Researcher: The target is a GST N-terminal domain-containing protein: MGRSTEMVLYQAEWCSYCARVRKKMTDLLLDYKTVNVPYSHAERHEVKAASGQTSIPVLVDGDVVLDDDDDIIPYLERKYGAGAQAAS

The starting antibody Fv, numbered sequentially along each chain, is: VH: EVQLVESGGGLVQPGRSLRLSCTASGFFFSYSQMSWVRQAPGKGLEWVAEIRSKEYNYHTEYAESVKGRFTISRDDSKSIVYLQMNSLRTEDTALYYCTRTGKISDPPHNIHIFYLVVWGKGTTVTVSS VL: DIQMTQSPSSVSASVGDRVTITCRASQSIINVLNWYQQKPGKAPKLLIYAADLLYSGVPSRFSGSGSGTDFTLTISSLQPEDFASYFCQQSYSHPWTFGGGTKVEME

The predicted pose of the binder on its target:
Amino acid sequence: MGRSTEMVLYQAEWCSYCARVRKKMTDLLLDYKTVNVPYSHAERHEVKAASGQTSIPVLVDGDVVLDDDDDIIPYLERKYGAGAQAAS
Amino acid sequence: EVQLVESGGGLVQPGRSLRLSCTASGFFFSYSQMSWVRQAPGKGLEWVAEIRSKEYNYHTEYAESVKGRFTISRDDSKSIVYLQMNSLRTEDTALYYCTRTGKISDPPHNIHIFYLVVWGKGTTVTVSS
Amino acid sequence: DIQMTQSPSSVSASVGDRVTITCRASQSIINVLNWYQQKPGKAPKLLIYAADLLYSGVPSRFSGSGSGTDFTLTISSLQPEDFASYFCQQSYSHPWTFGGGTKVEME
Repeated sequence: MGRSTEMVLYQAEWCSYCARVRKKMTDLLLDYKTVNVPYSHAERHEVKAASGQTSIPVLVDGDVVLDDDDDIIPYLERKYGAGAQAAS
Repeated sequence: EVQLVESGGGLVQPGRSLRLSCTASGFFFSYSQMSWVRQAPGKGLEWVAEIRSKEYNYHTEYAESVKGRFTISRDDSKSIVYLQMNSLRTEDTALYYCTRTGKISDPPHNIHIFYLVVWGKGTTVTVSS
Repeated sequence: DIQMTQSPSSVSASVGDRVTITCRASQSIINVLNWYQQKPGKAPKLLIYAADLLYSGVPSRFSGSGSGTDFTLTISSLQPEDFASYFCQQSYSHPWTFGGGTKVEME
């Protein structure tokens, strides 16, 4: 069950880059928990603690923390995509 | 570690051509937007060109000063971005930096904010008779 | 094109001083304004994006403010490593444009 264990996405529904990540996670049938962030960057204490910065999306997958959808999406594809099963 | 390494600079005569290369490592290059920025000796910074990822059909934009003469391109299999510079002029003399573009989507305006998050060390182009 | 006007062009200051640099856009760019630091012989590096967001690893003595057309970079207590050139840059519309730069130098 490593695939389903405790992935967390710091995000908001209005964020178009977060929507890109949610679509990828949906296409890969991944389970994840969301942490929704407030509008104000100064109030984004949880994402700041997790990633050292306040922009979203942020993905936490075990020890892996990624804070750019252009890094998150290929990470998900490499680890959880069809090609990953062939490599394991 | 994220790195951008430019090459291909040199001394050329006006009217000639030169191709710059930028080799990227430490990030998923094929998903990244890339730009070239130049700095003439003792001067400020000038954005030159950008190229978007495959998802955006490799869309490009150019500064007016280089449009029609310069072409930005990329090879995702090699993680290289290129700048083909044709019909070079003395005012093209500069240190040319390769950059990776970062971005956020910011409420309440719901706009995309781009910034130049990673810079190479640059490669020098000198256009002189 | 959006013209970015930086002032002053240079500042002579001492360690411990508060330094304020301004940047004015020729039209509203909302908050789509970034700040970069460049030390002699080095590539620029990102300090602040979206007018007031501090990039990872940048010391908290740096801060940004403003929206619309008028923006400010502040160094609350100048350190020896802060003597450098500073550039604002808009990415609101193409072509992206930089301010002319501000050189912060030792008094």

How does it sit?

Modeller: Every structure and outcome here is computed, not measured. VH R100 and K103 form salt bridges with the target's acidic stretch, D68 to D71, and VH E55 pairs with target R20. VH F28 and Y31 lie against the helix around target P74, while CDR-H3 covers target W14, Y17 and Y39. VL Y49 and L53 meet target S55 and H41, respectively.

Researcher: True or false: VH G102S + VL L53I strengthens binding.

Modeller: True, predicted binding improves, and this mutant becomes the reference. Serine adds a hydrogen bond to target D68, isoleucine keeps leucine's contact with target H41, and VH D106 replaces VH P107 in contacting target Y39. The added bond may help, but neither mutation is tested alone.

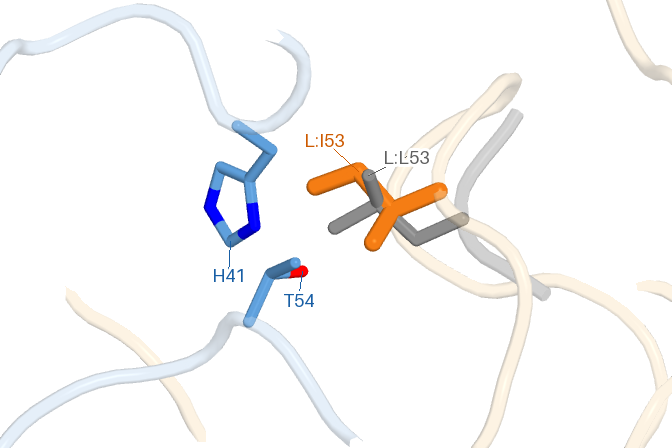
VL L53I beside target H41 and T54, with the old side chain gray, the new orange and target residues blue. The close-ups each come from a single predicted structure, whose polar contacts are dashed; the text counts only contacts that most of the models share.

Researcher: True or false: VH R100G + VL Y49R would outperform the reference.

Modeller: False, it is predicted to underperform badly, with no reliable pose. Glycine cannot make arginine's salt bridges to target D68 and D71, a plausible cause. VL Y49 only grazes the target in the reference, but its replacement could contribute.

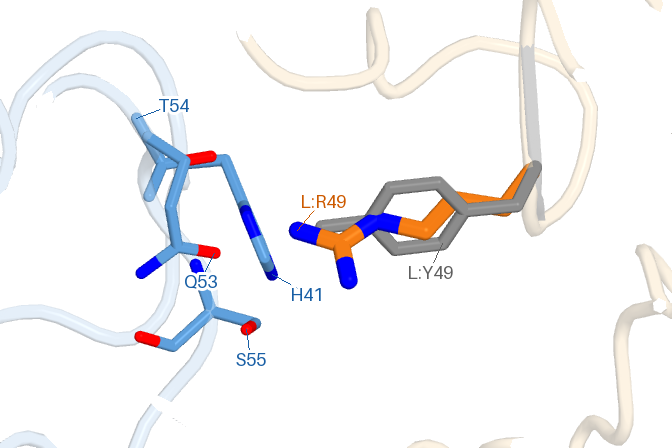
VL Y49R overlaid on the reference pose, near target H41, Q53, T54 and S55.

Researcher: How does binding shift, if at all, with VH F28K + VL Y49S?

Modeller: Predicted binding shifts sharply downward, and the Fv cannot be placed confidently. The VH F28 ring rests against target D71, P74, Y75 and R78, a surface that flexible, charged lysine may cover poorly. The two mutations' effects cannot be separated.

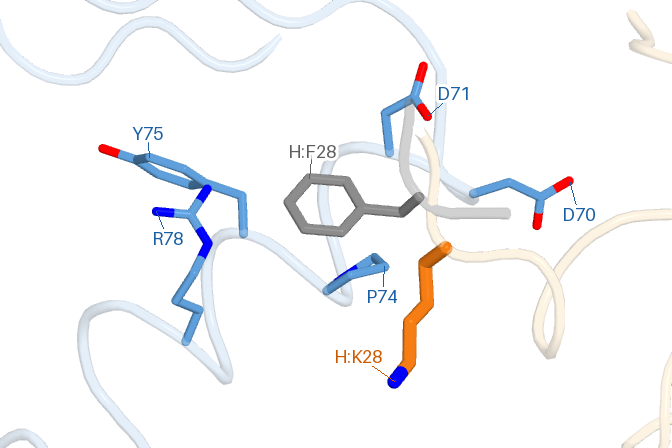
VH F28K with target D71, P74, Y75 and R78.

Researcher: Does VH F28N + VH E55Q bring about stronger binding?

Modeller: No, modelled binding weakens greatly, leaving no dependable pose. This mutant removes both the ring over target P74 and the charge paired with target R20, so either loss could matter.

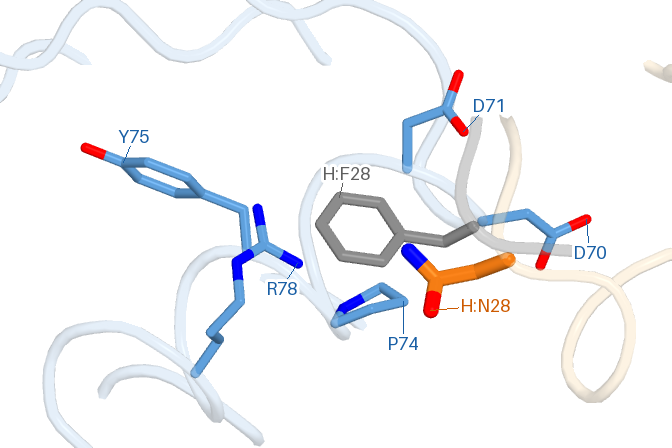
VH F28N with target D71, P74, Y75 and R78.

Researcher: Is VH F27R deleterious?

Modeller: Yes, severely so in the prediction, and the pose becomes uncertain. VH F27 only brushes target D71, so its contacts don't explain this. Arginine might disturb the shape of CDR-H1.

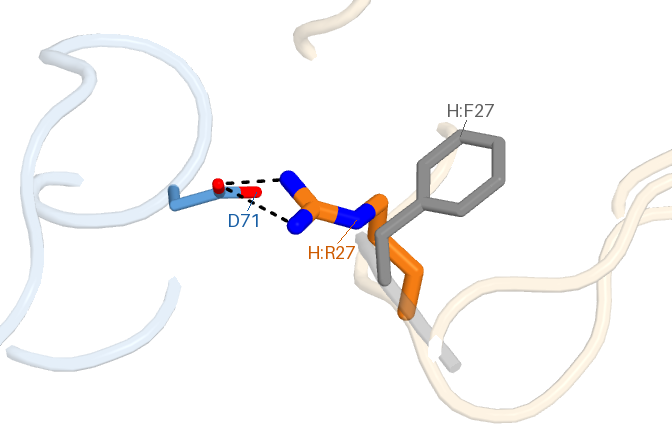
VH F27R near target D71.

Researcher: True or false: VH P108I strengthens binding.

Modeller: True, computed binding improves, making this the new reference. Like proline, isoleucine sits against target Y39, and neighbouring VH P107 regains its contact there. A branched hydrophobic side chain on a freer backbone may fit the loop around that ring better.

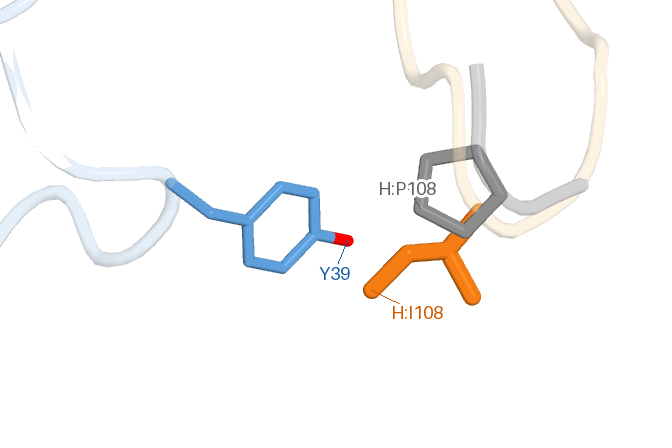
VH P108I beside target Y39.

Researcher: Would VH F28L outperform the reference?

Modeller: No, it is predicted to fall far short, without a trustworthy pose. Phenylalanine spans the helix around target P74 and makes a backbone hydrogen bond to target D71. Leucine is also hydrophobic, which suggests that the broad, flat ring matters.

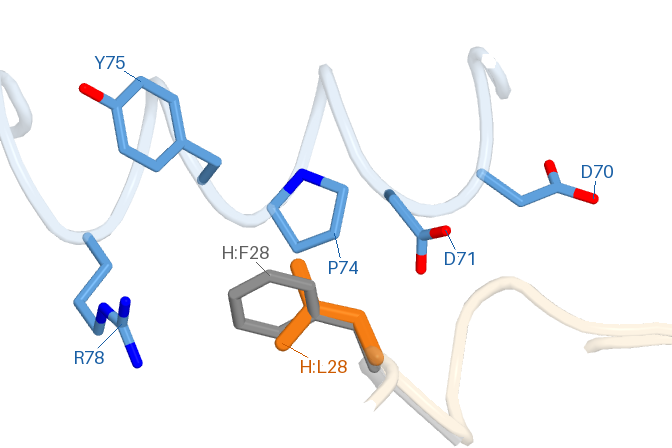
VH F28L overlaid on the reference pose, with target D71, P74, Y75 and R78.

Researcher: How does binding shift with VH H112D?

Modeller: Predicted binding hardly shifts, so the reference stays. Aspartate keeps histidine's hydrogen bond and packing with target Y17, although the backbone bond from VH F28 to target D71 disappears.

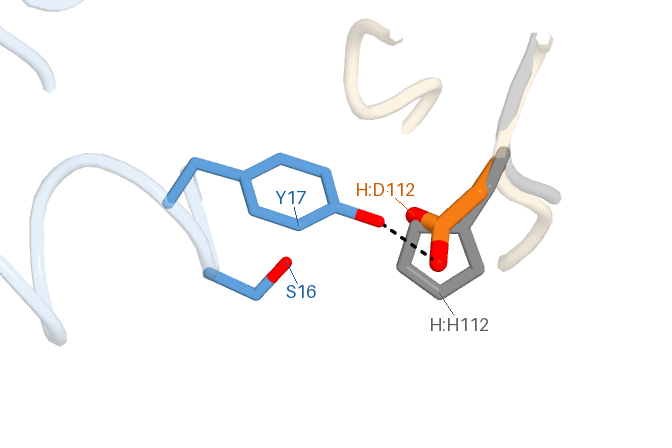
VH H112D near target S16 and Y17.

Researcher: Does VH I108E give stronger binding than the reference?

Modeller: No, modelled binding weakens. Glutamate still lies against target Y39 and adds a hydrogen bond to it, while VL Y49 gains one to target S55. However, VH D106 loses its packing on target Y39. Partly burying a charge may cost more than the bonds repay.

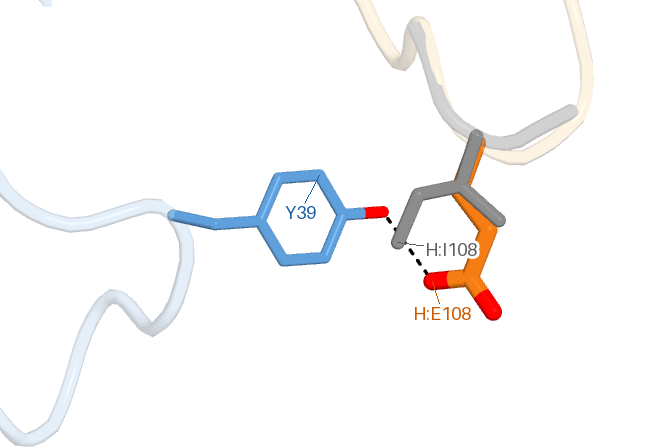
VH I108E beside target Y39.

Researcher: Is VH E55Q + VH K103H deleterious?

Modeller: No, it is predicted to be neutral, and is not kept. Glutamine gives up the salt bridge to target R20. Histidine stays against target Y17 but trades lysine's bridges to target D68, D69 and D70 for a hydrogen bond to D69. Removing lysine's repulsion with target R20 may offset those losses.

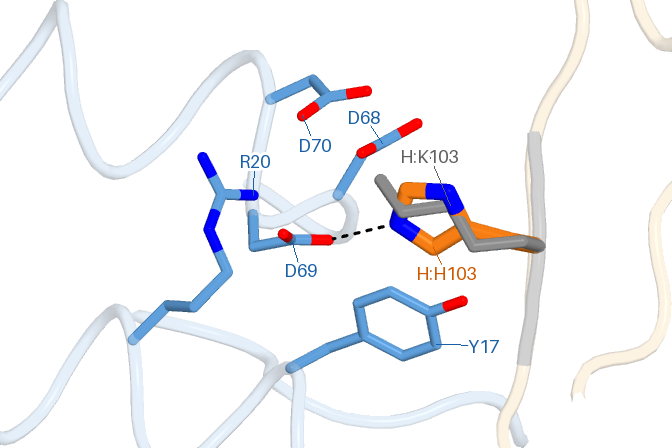
VH K103H among target Y17, R20, D68, D69 and D70.

Researcher: True or false: VH Y31I + VH R100H strengthens binding.

Modeller: False; predicted binding gets much weaker, and no convincing pose emerges. In the reference, the tyrosine covers target D70, I73 and P74, and the arginine bridges target D68 and D71. Both mutants lacking VH R100 fare badly, suggesting that its charge matters, though neither isolates it.

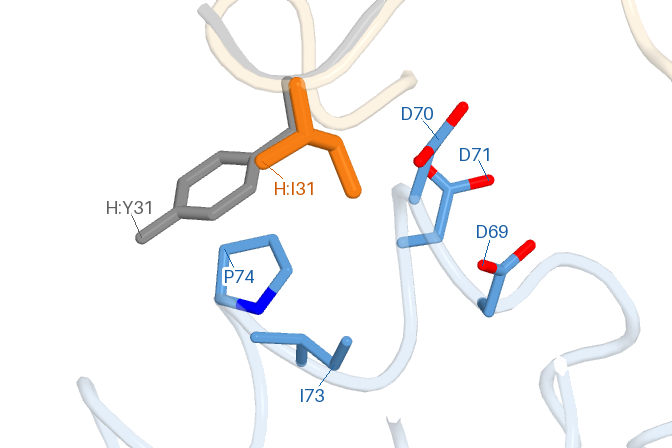
VH Y31I overlaid on the reference pose, near target D70, I73 and P74.

Researcher: Would VH F28Y outperform the reference?

Modeller: No, the two are predicted to tie, so phenylalanine stays. Tyrosine keeps the packing on target D71, P74 and Y75, while losing the contact with target R78 and the backbone bond. Set beside leucine's result, this points to a need for an aromatic ring.

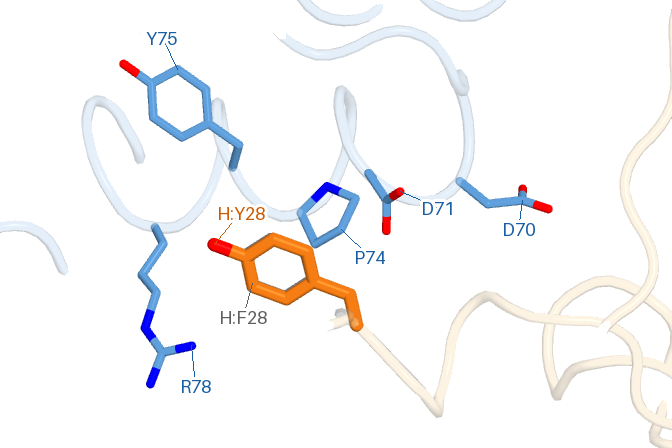
VH F28Y with target D71, P74, Y75 and R78.

Researcher: How does binding shift with VH H112A?

Modeller: Computed binding stays about level, and histidine is retained. Alanine loses the hydrogen bond to target Y17 and scarcely reaches it. Packing of VH D106 on target Y39 and VL S56 on target Q53 also goes. With aspartate tolerated too, this side chain apparently contributes little.

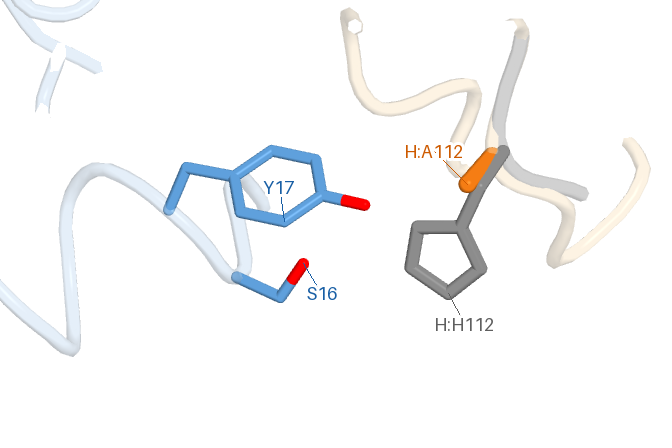
VH H112A near target S16 and Y17.

Researcher: Does VL S56L bring about stronger binding?

Modeller: No, predicted binding weakens. Serine hydrogen-bonds to the backbone of target G52 and rests against target Q53, whereas leucine only leans on G52. VL Y49 gains a bond to target S55, but a small hydroxyl group seems to suit this loop better.

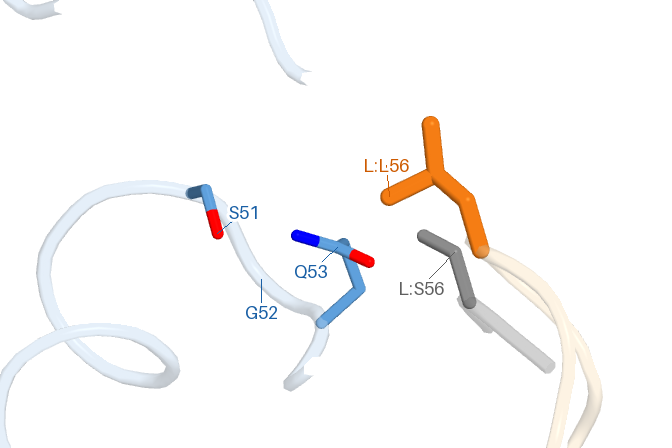
VL S56L beside target S51, G52 and Q53.

Researcher: Is VH I104Y deleterious?

Modeller: Yes, it is predicted to be strongly deleterious, with no settled pose. Isoleucine only skims target Y17, H41 and S55, so lost contacts explain little. The larger tyrosine might crowd the interface or reshape CDR-H3.

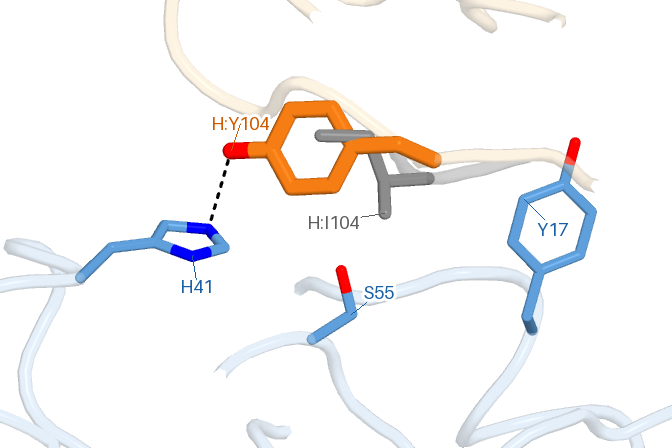
VH I104Y among target Y17, H41 and S55.

Researcher: True or false: VH F27L + VL S56D strengthens binding.

Modeller: False; modelled binding gets weaker. Aspartate still touches target Q53 but loses serine's bond to target G52. Leucine makes no lasting target contact, and VH F28 loses its backbone bond to target D71. Either mutation could be responsible.

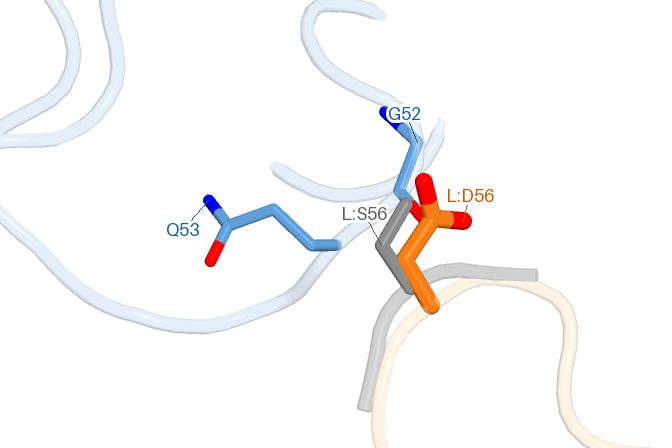
VL S56D beside target G52 and Q53.

Researcher: Would VH F29L outperform the reference?

Modeller: Yes, it is predicted to outperform it, and is kept. Neither residue makes steady contact with the target, and VH F28 loses its contacts with target D71 and Y75. The contacts don't explain the gain, though CDR-H1 may settle better internally.

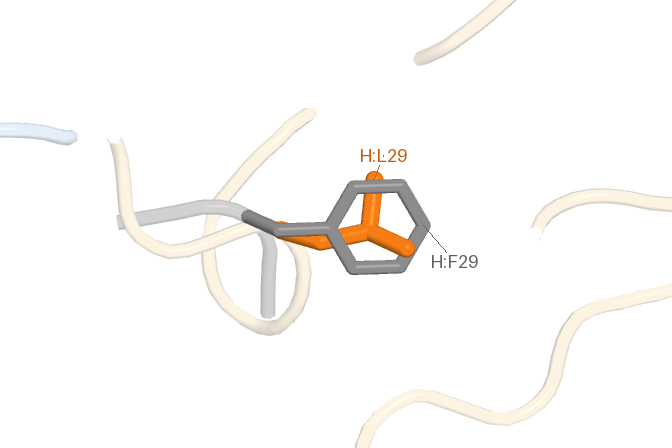
VH F29L, with no target residue close enough to draw.

Researcher: Which design is best overall?

Modeller: The one carrying VH F29L + VH G102S + VH P108I + VL L53I. It has a confidently modelled interface and is predicted to bind far better than the start: VH: EVQLVESGGGLVQPGRSLRLSCTASGFFLSYSQMSWVRQAPGKGLEWVAEIRSKEYNYHTEYAESVKGRFTISRDDSKSIVYLQMNSLRTEDTALYYCTRTSKISDPIHNIHIFYLVVWGKGTTVTVSS VL: DIQMTQSPSSVSASVGDRVTITCRASQSIINVLNWYQQKPGKAPKLLIYAADILYSGVPSRFSGSGSGTDFTLTISSLQPEDFASYFCQQSYSHPWTFGGGTKVEME

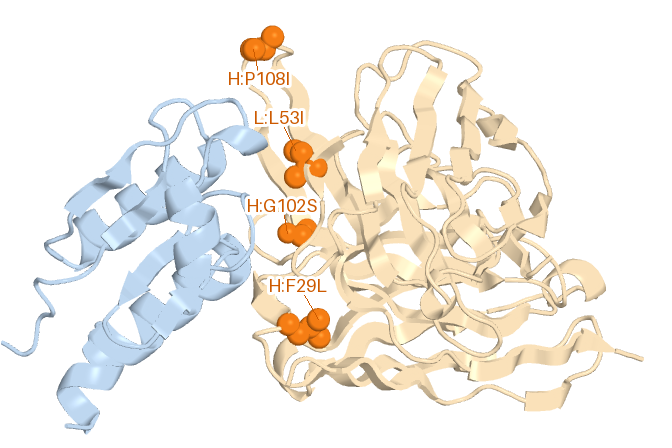
The final complex, with the target pale blue, the binder pale orange and side chains that differ from the start as orange spheres.

Researcher: What does this target want from a binder?

Modeller: The predictions favor positive and polar partners for the target's acidic stretch, probably including arginine at VH 100 and serine at VH 102. They favor an aromatic ring at VH 28 against target P74, with VH Y31 alongside, although that tyrosine is never changed alone. Hydrophobic isoleucine suits VH 108 against target Y39, serine suits VL 56 by target G52 and Q53, and leucine beats phenylalanine at VH 29.

VH 112 tolerates change, as does the pair VH E55 and K103 when replaced together. The predictions argue against a nonaromatic VH 28, arginine at VH 27, tyrosine at VH 104, glutamate at VH 108 and leucine at VL 56. Even positions with little target contact can be costly to change.